# Engineering a Nanobody Against an SCP Domain

The target was an SCP domain-containing protein from Chitinophagaceae.

Target sequence: MAIDVLKYVNEYRRKKGLSPLVMNNVMNAEALKHSQNMASRRTSFGHNGFDGRSNRISSAISGISEVGENVSMGSTSAKEVVDHWLKSDVHRENIEGHYKITGIGIAADKRGILYFTQIFAMN

Starting nanobody, numbered sequentially: EVQLVESGGGLVQPGRSLTLSCAASGSNIRLFPMGWYRQAPGKQRELVAAISSRGTKYADSVKGRFTISRDNAKNSIYLQMNSLRPEDTALYYCARLTGMYGPESYWGQGTQVTVSS

In silico complex, binder last:
Amino acid sequence: MAIDVLKYVNEYRRKKGLSPLVMNNVMNAEALKHSQNMASRRTSFGHNGFDGRSNRISSAISGISEVGENVSMGSTSAKEVVDHWLKSDVHRENIEGHYKITGIGIAADKRGILYFTQIFAMN
Amino acid sequence: EVQLVESGGGLVQPGRSLTLSCAASGSNIRLFPMGWYRQAPGKQRELVAAISSRGTKYADSVKGRFTISRDNAKNSIYLQMNSLRPEDTALYYCARLTGMYGPESYWGQGTQVTVSS
């Protein structure tokens, strides 16, 4: 599912004349952990802890100059979450952002509700 | 926890200048877009100026008069406001954004700027 989220994000970026984002394993791990924490209720739905995730990413990857984050819950497919983000001005601006690398993580809660996190970075 | 503390507001006469400051703690602001917003009585909050790794952006109403800057070593941003006008009267907020203009941003308490003769 994470690879398909990237596929749809990059398809939109190509249509807008933007370079594709490339997955990064450190960022994938951070995004997955956040989705797991939201799904298990260890943290609320949203961006709590983003400064920690950003600091770890900046420490592990050379030259990070900016980061961004999109989250969502309740979508049932990669296409649905990306369509949902694109309908929101602030989430769409992250997808259109001046970034090179990304990480994507999805986790289900015990009722099967999906939580999505995408982190963006420029290096 | 992320905290943003604005300072430098006050009552000034038209044509005068003020410098607003925003000190951040709990966040390394070099990694995030930062901005100044303002809200006048009875109006919606509006972007005044933003700064990111891509540069600066200004509302049309303040271009040429206001300058945003960032000091990463002091973890602070500033707004230099020159040639102040009565319509600049507002509560000014510092914001740390989650990406460019992200929906779940951190906000300061605001500092009041009043431009009156």
């Amino acid at each position: 599912m994470a690879i398909d989220v990237l596929k749809y994000v990059n398809e939109y970026r190509r249509k807008k004349g933007l370079s594709p984002l490339v997955m990064n394993n450190v960022m994938n791990a951070e995004a997955l952990k956040h989705s797991q924490n939201m799904a298990s209720r260890r943290t609320s739905f949203g961006h709590n802890g983003f400064d920690g995730r950003s600091n770890r990413i900046s420490s592990a990857i050379s030259g990070i100059s900016e980061v961004g984050e999109n989250v969502s819950m309740g979508s049932t497919s990669a296409k649905e979450v990306v369509d949902h983000w694109l309908k929101s001005d602030v989430h769409r601006e992250n997808i259109e952002g001046h970034y090179k690398i990304t990480g994507i993580g999805i986790a289900a809660d015990k009722r099967g509700i999906l939580y999505f996190t995408q982190i963006f970075a420029m290096n | 926890e992320v905290q943003l503390v604005e300072s430098g507001g006050g009552l000034v006469q038209p044509g005068r200048s003020l410098t607003l400051s925003c000190a951040a703690s709990g966040s390394n602001i070099r990694l995030f877009p930062m901005g100044w917003y303002r809200q006048a009585p009875g109006k919606q909050r509006e972007l005044v100026a933003a700064i990111s790794s891509r540069g600066t952006k200004y509302a049309d109403s303040v271009k040429g008069r206001f300058t945003i800057s960032r000091d990463n070593a002091k973890n602070s941003i500033y707004l230099q406001m020159n040639s102040l006008r009565p319509e600049d009267t507002a509560l000014y907020y510092c914001a740390r954004l989650t990406g460019m203009y992200g929906p779940e941003s951190y906000w300061g308490q605001g500092t009041q700027v009043t431009v009156s003769s």

All structures and binding outcomes described here were predicted by computation, and none came from an assay.

## The binding loops and the surface around target Phe50

Design 1 changed the nanobody's arginine 96 to tyrosine and threonine 98 to glutamine, both in CDR3, and was predicted to diminish binding. In the starting template, Arg96 formed a salt bridge with target Asp51, while Thr98 lay against target His47 and Phe50. The variant could not be placed reliably. Losing the charge pair was a plausible cause, although the substitutions were not tested separately.

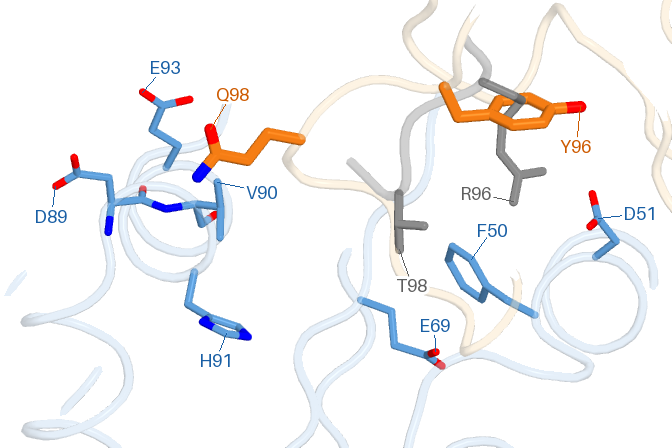
Arginine 96 to tyrosine and threonine 98 to glutamine, overlaid on the template's pose near target Phe50, Asp51 and Glu69, with old side chains gray, new ones orange and target residues blue. The close-ups each come from a single predicted structure, whose polar contacts are dashed; the text follows the consensus of the predictions, so the two can differ.

Design 2 combined phenylalanine 32 to leucine, in CDR1, with threonine 98 to valine. The calculation disfavored it. The Phe32 ring had rested against target Phe50, Asp51, Ser54 and Val67. Leucine may have filled that space less well, but no dependable pose emerged to distinguish this from the loss of the threonine hydroxyl.

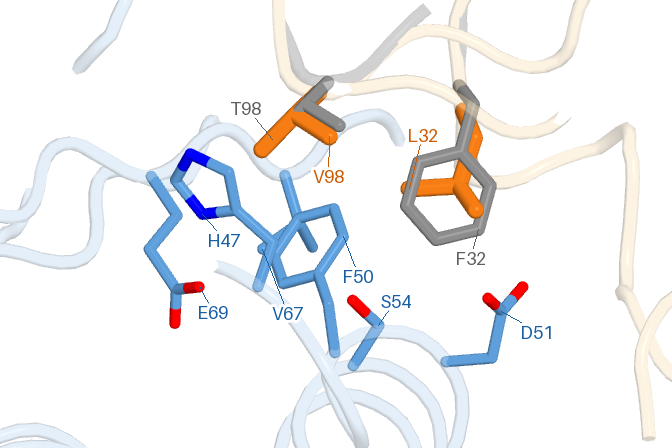
Phenylalanine 32 to leucine and threonine 98 to valine, near target His47, Phe50 and Val67.

Design 3, glycine 26 to asparagine with proline 103 to methionine, left predicted binding about the same and was not retained. Position 26 in CDR1 only grazed target Asp51 with either residue, and position 103 in CDR3 made no persistent contact before or after.

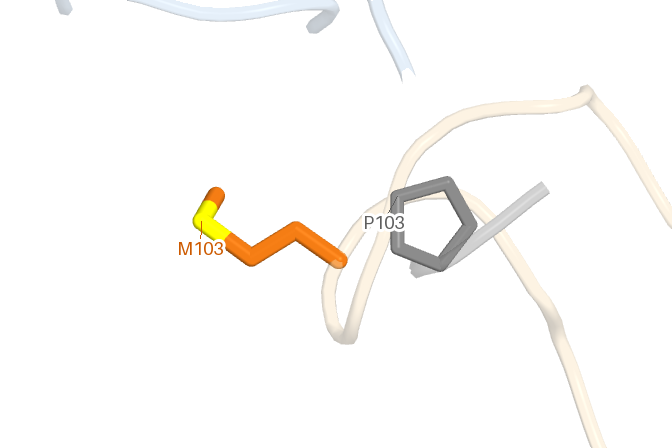
Proline 103 to methionine, with the template overlaid on the new pose and no target residue near enough to draw.

Design 4 changed arginine 54 to valine in CDR2. The predicted effect was neutral, and the template stood. Both side chains leaned on target His98, suggesting that this contact did not require a positive charge.

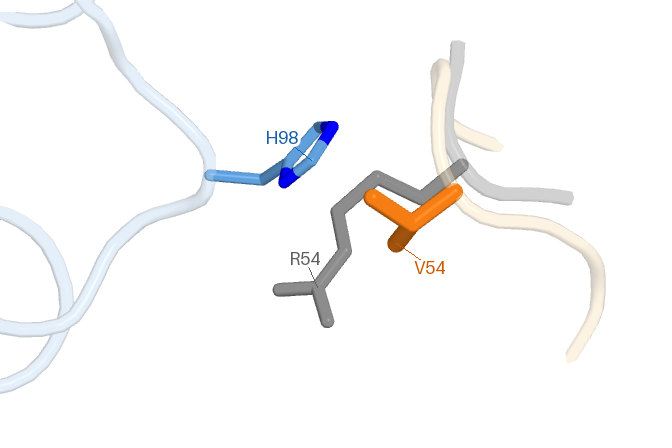
Arginine 54 to valine, beside target His98.

Design 5 paired phenylalanine 32 to threonine with glycine 102 to isoleucine, and its predicted effect was negative. Its binding geometry was uncertain. Small, polar threonine may have been a poor replacement for the ring beside target Phe50, or isoleucine may have crowded CDR3 where Gly102 had skimmed target Val90.

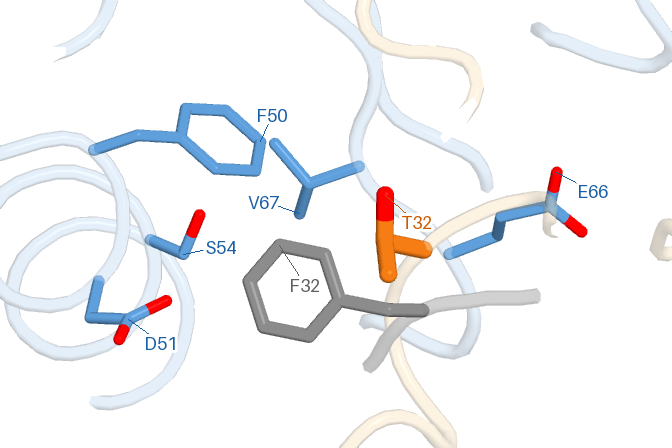
Phenylalanine 32 to threonine, near target Phe50, Asp51, Ser54 and Val67.

Design 6, arginine 30 to asparagine with arginine 54 to tyrosine, was disfavored by the calculation. Arg30 in CDR1 had hydrogen-bonded to target Ser58 and the backbone of target Ile64, while Arg54 had touched target His98. With no trustworthy model of the new complex, neither substitution could be singled out.

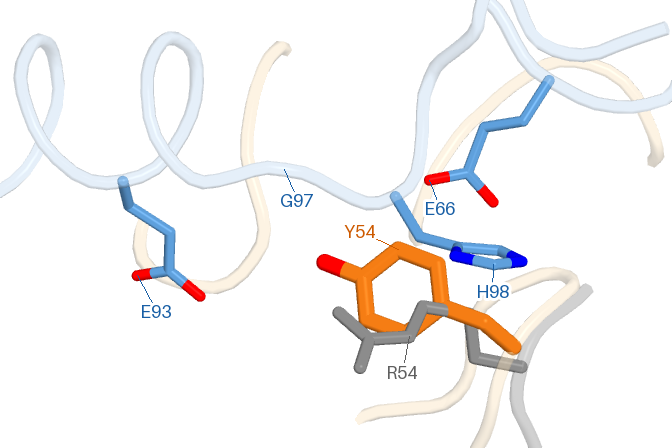
Arginine 54 to tyrosine, near target Glu66, Glu93 and His98.

Design 7 changed serine 52 to tyrosine in CDR2 and glycine 99 to tyrosine in CDR3. It was predicted to diminish binding. Ser52 had been just within reach of target Glu66, and Gly99 of target Val67, Gly68, Asn94 and Tyr99. The variant found no convincing pose, perhaps because one or both sites lacked room for a ring.

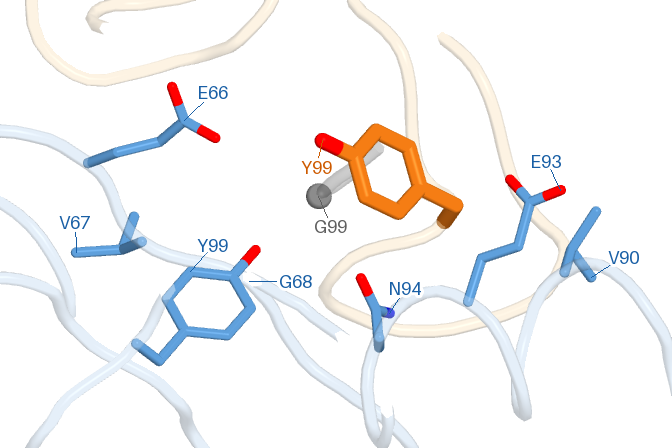
Glycine 99 to tyrosine, overlaid on the template's pose near target Val67, Gly68, Asn94 and Tyr99.

## CDR1 and the target strand at Val67

Design 8 changed leucine 31 to phenylalanine, with a negative predicted effect. Leu31 had nestled among target Ser54, Ser58 and Ile64, its backbone hydrogen-bonded to that of target Val67. The new arrangement was unresolved, but a bulky ring might have disturbed this close backbone approach. The starting sequence remained the template.

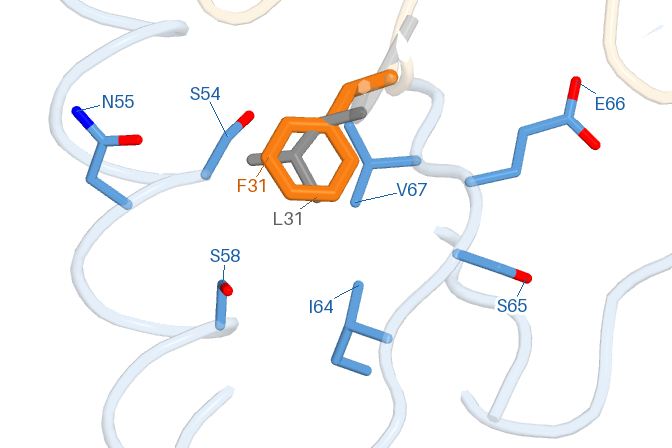
Leucine 31 to phenylalanine, among target Ser54, Ser58, Ile64 and Val67.

Design 9 changed leucine 31 to isoleucine and proline 33 to lysine. It was predicted to boost binding greatly and became the template. Ile31 kept the backbone bond and the contacts with target Ser54 and Ile64, while its packing shifted from target Ser58 to Ser65 and Val67. Lys33 lay against target Glu66, as proline had, and added a hydrogen bond to target Tyr99.

Elsewhere, the backbone of binder Thr98 gained hydrogen bonds to target Asn94 and the backbone of target Glu69. Binder Val2 met target Asp51, although binder Ser27 lost its bond to that residue. Branching at the β-carbon suits isoleucine to extended backbones, and lysine complements an acidic neighbor, so either substitution or both could have been responsible.

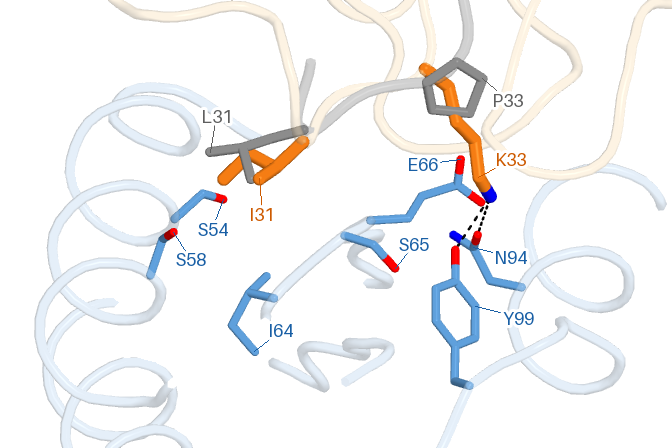
Leucine 31 to isoleucine and proline 33 to lysine, near target Ile64, Ser65, Glu66 and Tyr99.

## The target helices at Val90 and Phe50 and their adjoining loops

Design 10, glycine 99 to serine, was favored by the calculation and carried forward. Glycine had only brushed target Glu93 and Asn94. Serine sat against target Val90 and hydrogen-bonded to its backbone and to target Glu93, while binder Arg54 gained a hydrogen bond to target His98. A small hydroxyl-bearing side chain apparently reached polar partners on the helix without crowding it.

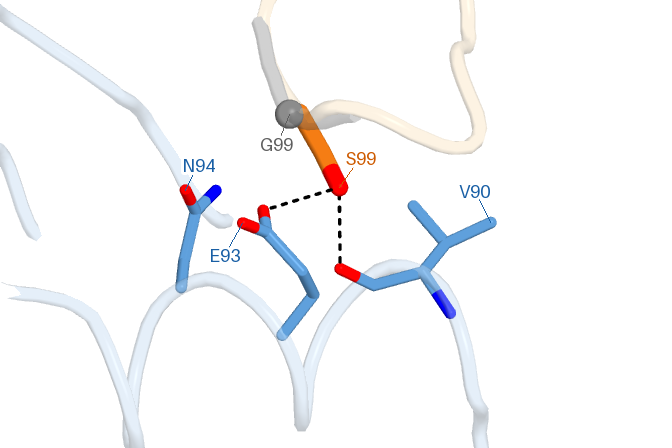
Glycine 99 to serine, beside target Val90, Glu93 and Asn94.

Design 11 repeated arginine 54 to valine on the new template. Predicted binding was essentially unchanged, and arginine stayed. Valine preserved the packing against target His98 but not the hydrogen bond, which therefore seemed to contribute little.

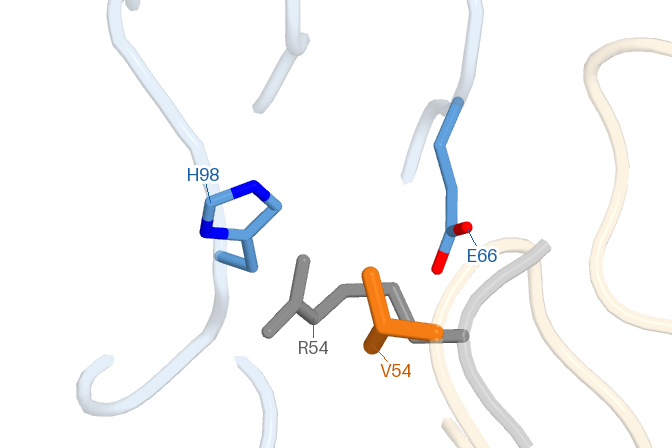
Arginine 54 to valine, near target Glu66 and His98.

Design 12 changed phenylalanine 32 to tryptophan, and the predicted effect was negative. Tryptophan still touched target Asp51 and formed a hydrogen bond to target Ser54, but lost contact with target Phe50 and Val67. Other contacts shifted too: binder Pro103 moved from target His47 to Val90, and binder Arg96 replaced binder Ser105 against target Phe50. The larger ring probably fitted the hydrophobic patch poorly.

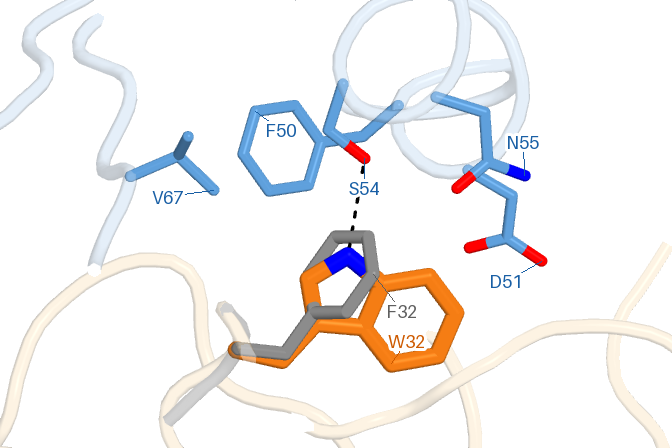
Phenylalanine 32 to tryptophan, among target Phe50, Asp51, Ser54 and Val67.

Design 13 combined serine 99 to tyrosine with methionine 100 to arginine and was predicted to diminish binding sharply. The pair removed the serine that had bonded to target Val90 and Glu93, along with the methionine side chain lying against that glutamate. No reliable complex was obtained, so crowding at the helix remained a conjecture.

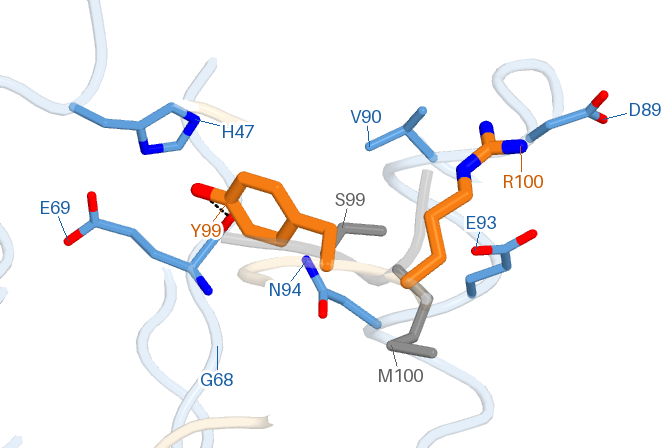
Serine 99 to tyrosine and methionine 100 to arginine, near target Val90, Glu93 and Asn94.

Design 14, phenylalanine 32 to tyrosine, was strongly disfavored by the calculation. Tyrosine retained packing with target Phe50, Ser54 and Val67 and hydrogen-bonded to target Asp51 and Ser54, while binder Pro103 lost contact with target His47. These contacts did not explain so large a penalty. One possibility was that stripping water from the hydroxyl cost more than its new bonds repaid.

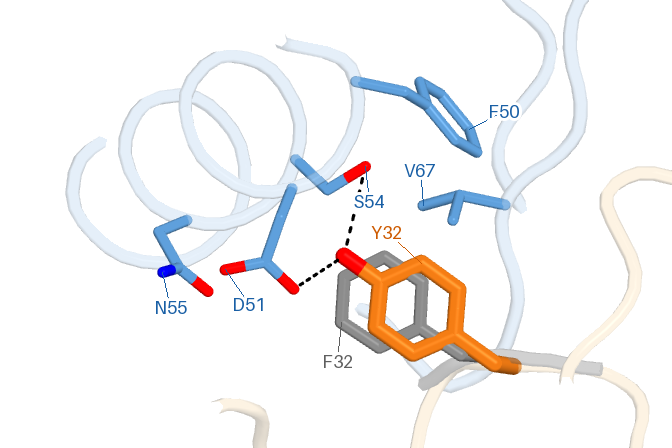
Phenylalanine 32 to tyrosine, among target Phe50, Asp51, Ser54 and Val67.

Design 15 changed arginine 54 to glycine and threonine 98 to valine, with a negative predicted effect. Gly54 gave up target His98 and bonded through its backbone to target Glu66. Val98 kept threonine's packing and its backbone bond to target Asn94, but lay against target Glu69 without the former backbone pairing. Binder Pro103 and Ser105 also lost their respective contacts with target His47 and Phe50. Either substitution could have contributed.

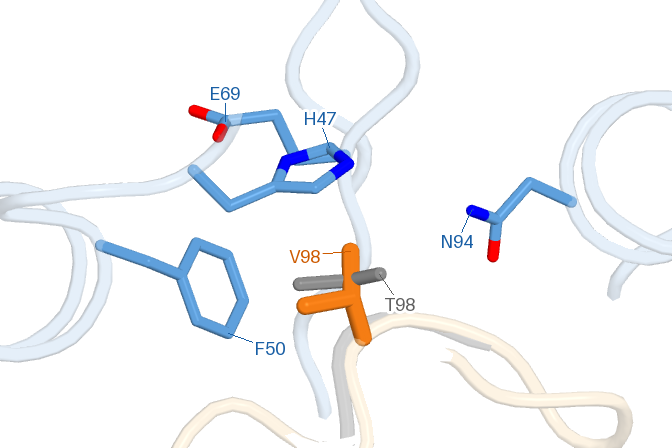
Threonine 98 to valine, near target His47, Phe50, Glu69 and Asn94.

Design 16 paired serine 99 to histidine with glycine 102 to isoleucine. The calculation strongly disfavored it and gave no clear pose. Both substitutions enlarged small residues near target Val90, and the first removed serine's hydrogen-bonding hydroxyl. Together with designs 5, 7 and 13, this suggested limited room along CDR3, although each involved paired substitutions.

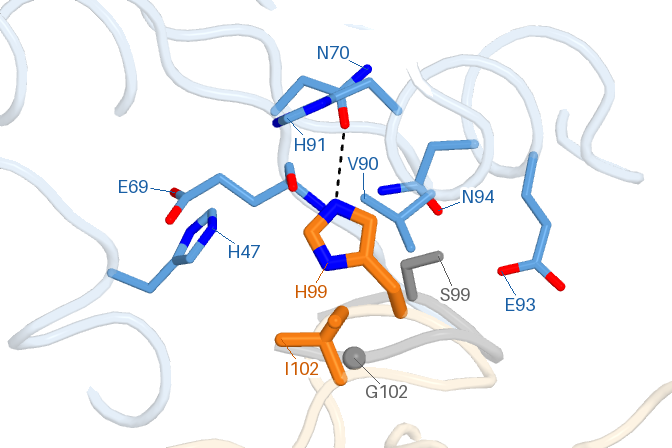
Serine 99 to histidine and glycine 102 to isoleucine, near target Val90, His91 and Glu93.

Design 17 changed proline 103 to glycine. The predicted effect was positive, and it became the template. Proline had rested on target His47, whereas glycine made only glancing contact with target His47 and Val90. However, binder Thr98 gained hydrogen bonds to target His47 and the backbone of target Glu69. At target Glu66, a bond from binder Ser52 replaced one from the backbone of binder Ser53. Removing the rigid proline ring may have let neighboring residues settle more favorably.

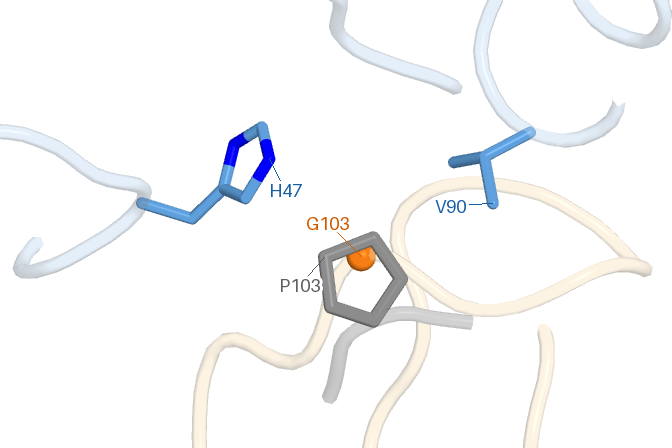
Proline 103 to glycine, near target His47 and Val90.

## The target segment from Ile64 to Glu66

Design 18, arginine 30 to asparagine, made no appreciable difference to predicted binding and was not adopted. The hydrogen bond to the backbone of target Ile64 disappeared, leaving a faint contact with target Ser65. That bond appeared dispensable in this template.

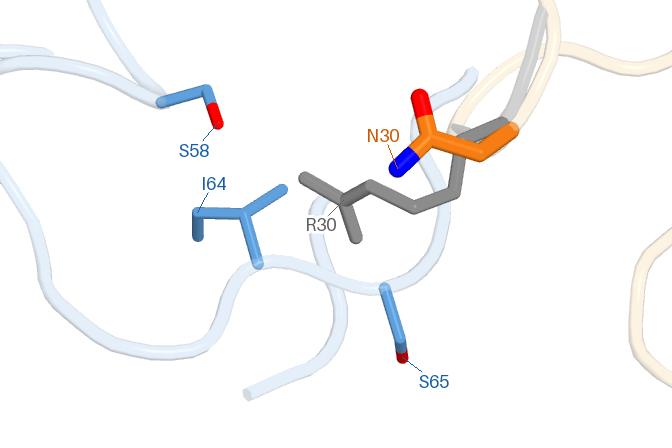
Arginine 30 to asparagine, near target Ser58, Ile64 and Ser65.

Design 19 changed serine 53 to aspartate in CDR2. The calculation was indifferent, so serine remained. Aspartate lost the hydrogen bond to target Glu66 and scarcely reached that residue or target Ser65. Such loose contact may have limited repulsion between the two carboxylates.

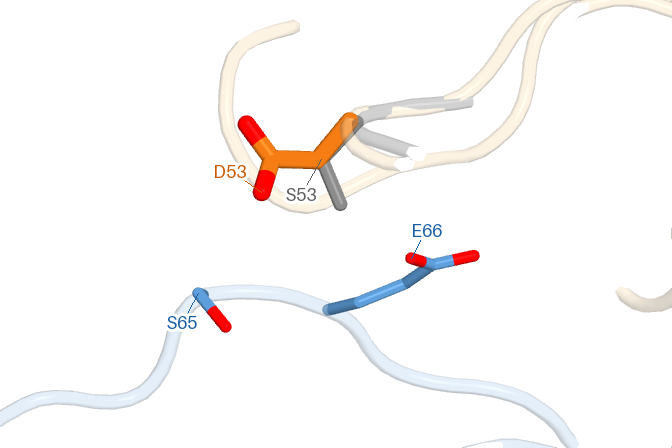
Serine 53 to aspartate, beside target Ser65 and Glu66.

## The interface as a whole

Design 17 was the best overall, with a confidently modelled interface and far better predicted binding than the starting nanobody. It carried leucine 31 to isoleucine, proline 33 to lysine, glycine 99 to serine and proline 103 to glycine.

Final sequence: EVQLVESGGGLVQPGRSLTLSCAASGSNIRIFKMGWYRQAPGKQRELVAAISSRGTKYADSVKGRFTISRDNAKNSIYLQMNSLRPEDTALYYCARLTSMYGGESYWGQGTQVTVSS

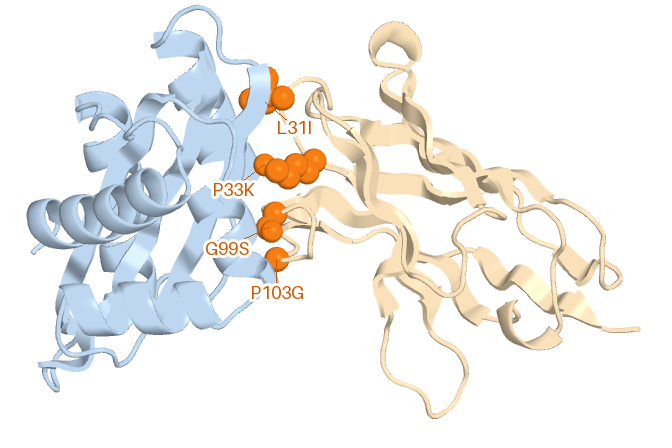
The whole final complex, with the target pale blue, the binder pale orange and side chains differing from the start shown as orange spheres.

In CDR1, the predictions favored Ile31 and Lys33 as a pair, placing a branched aliphatic residue and a positive charge along target Ile64 to Val67. Between them, they preferred the plain aromatic ring of Phe32 against target Phe50 and Val67. In CDR3, they favored small, polar Ser99 at target Val90 and Glu93, and flexible Gly103. The preferred design also retained Arg96 opposite target Asp51 and Thr98 bonded to target His47, Glu69 and Asn94, although neither was varied alone. Binder positions 30, 53 and 54 each tolerated the single substitution tried there.

The predictions argued against phenylalanine at binder position 31, against tyrosine or tryptophan at 32 despite their added hydrogen bonds, and, less conclusively, against bulky side chains at 99 and 102.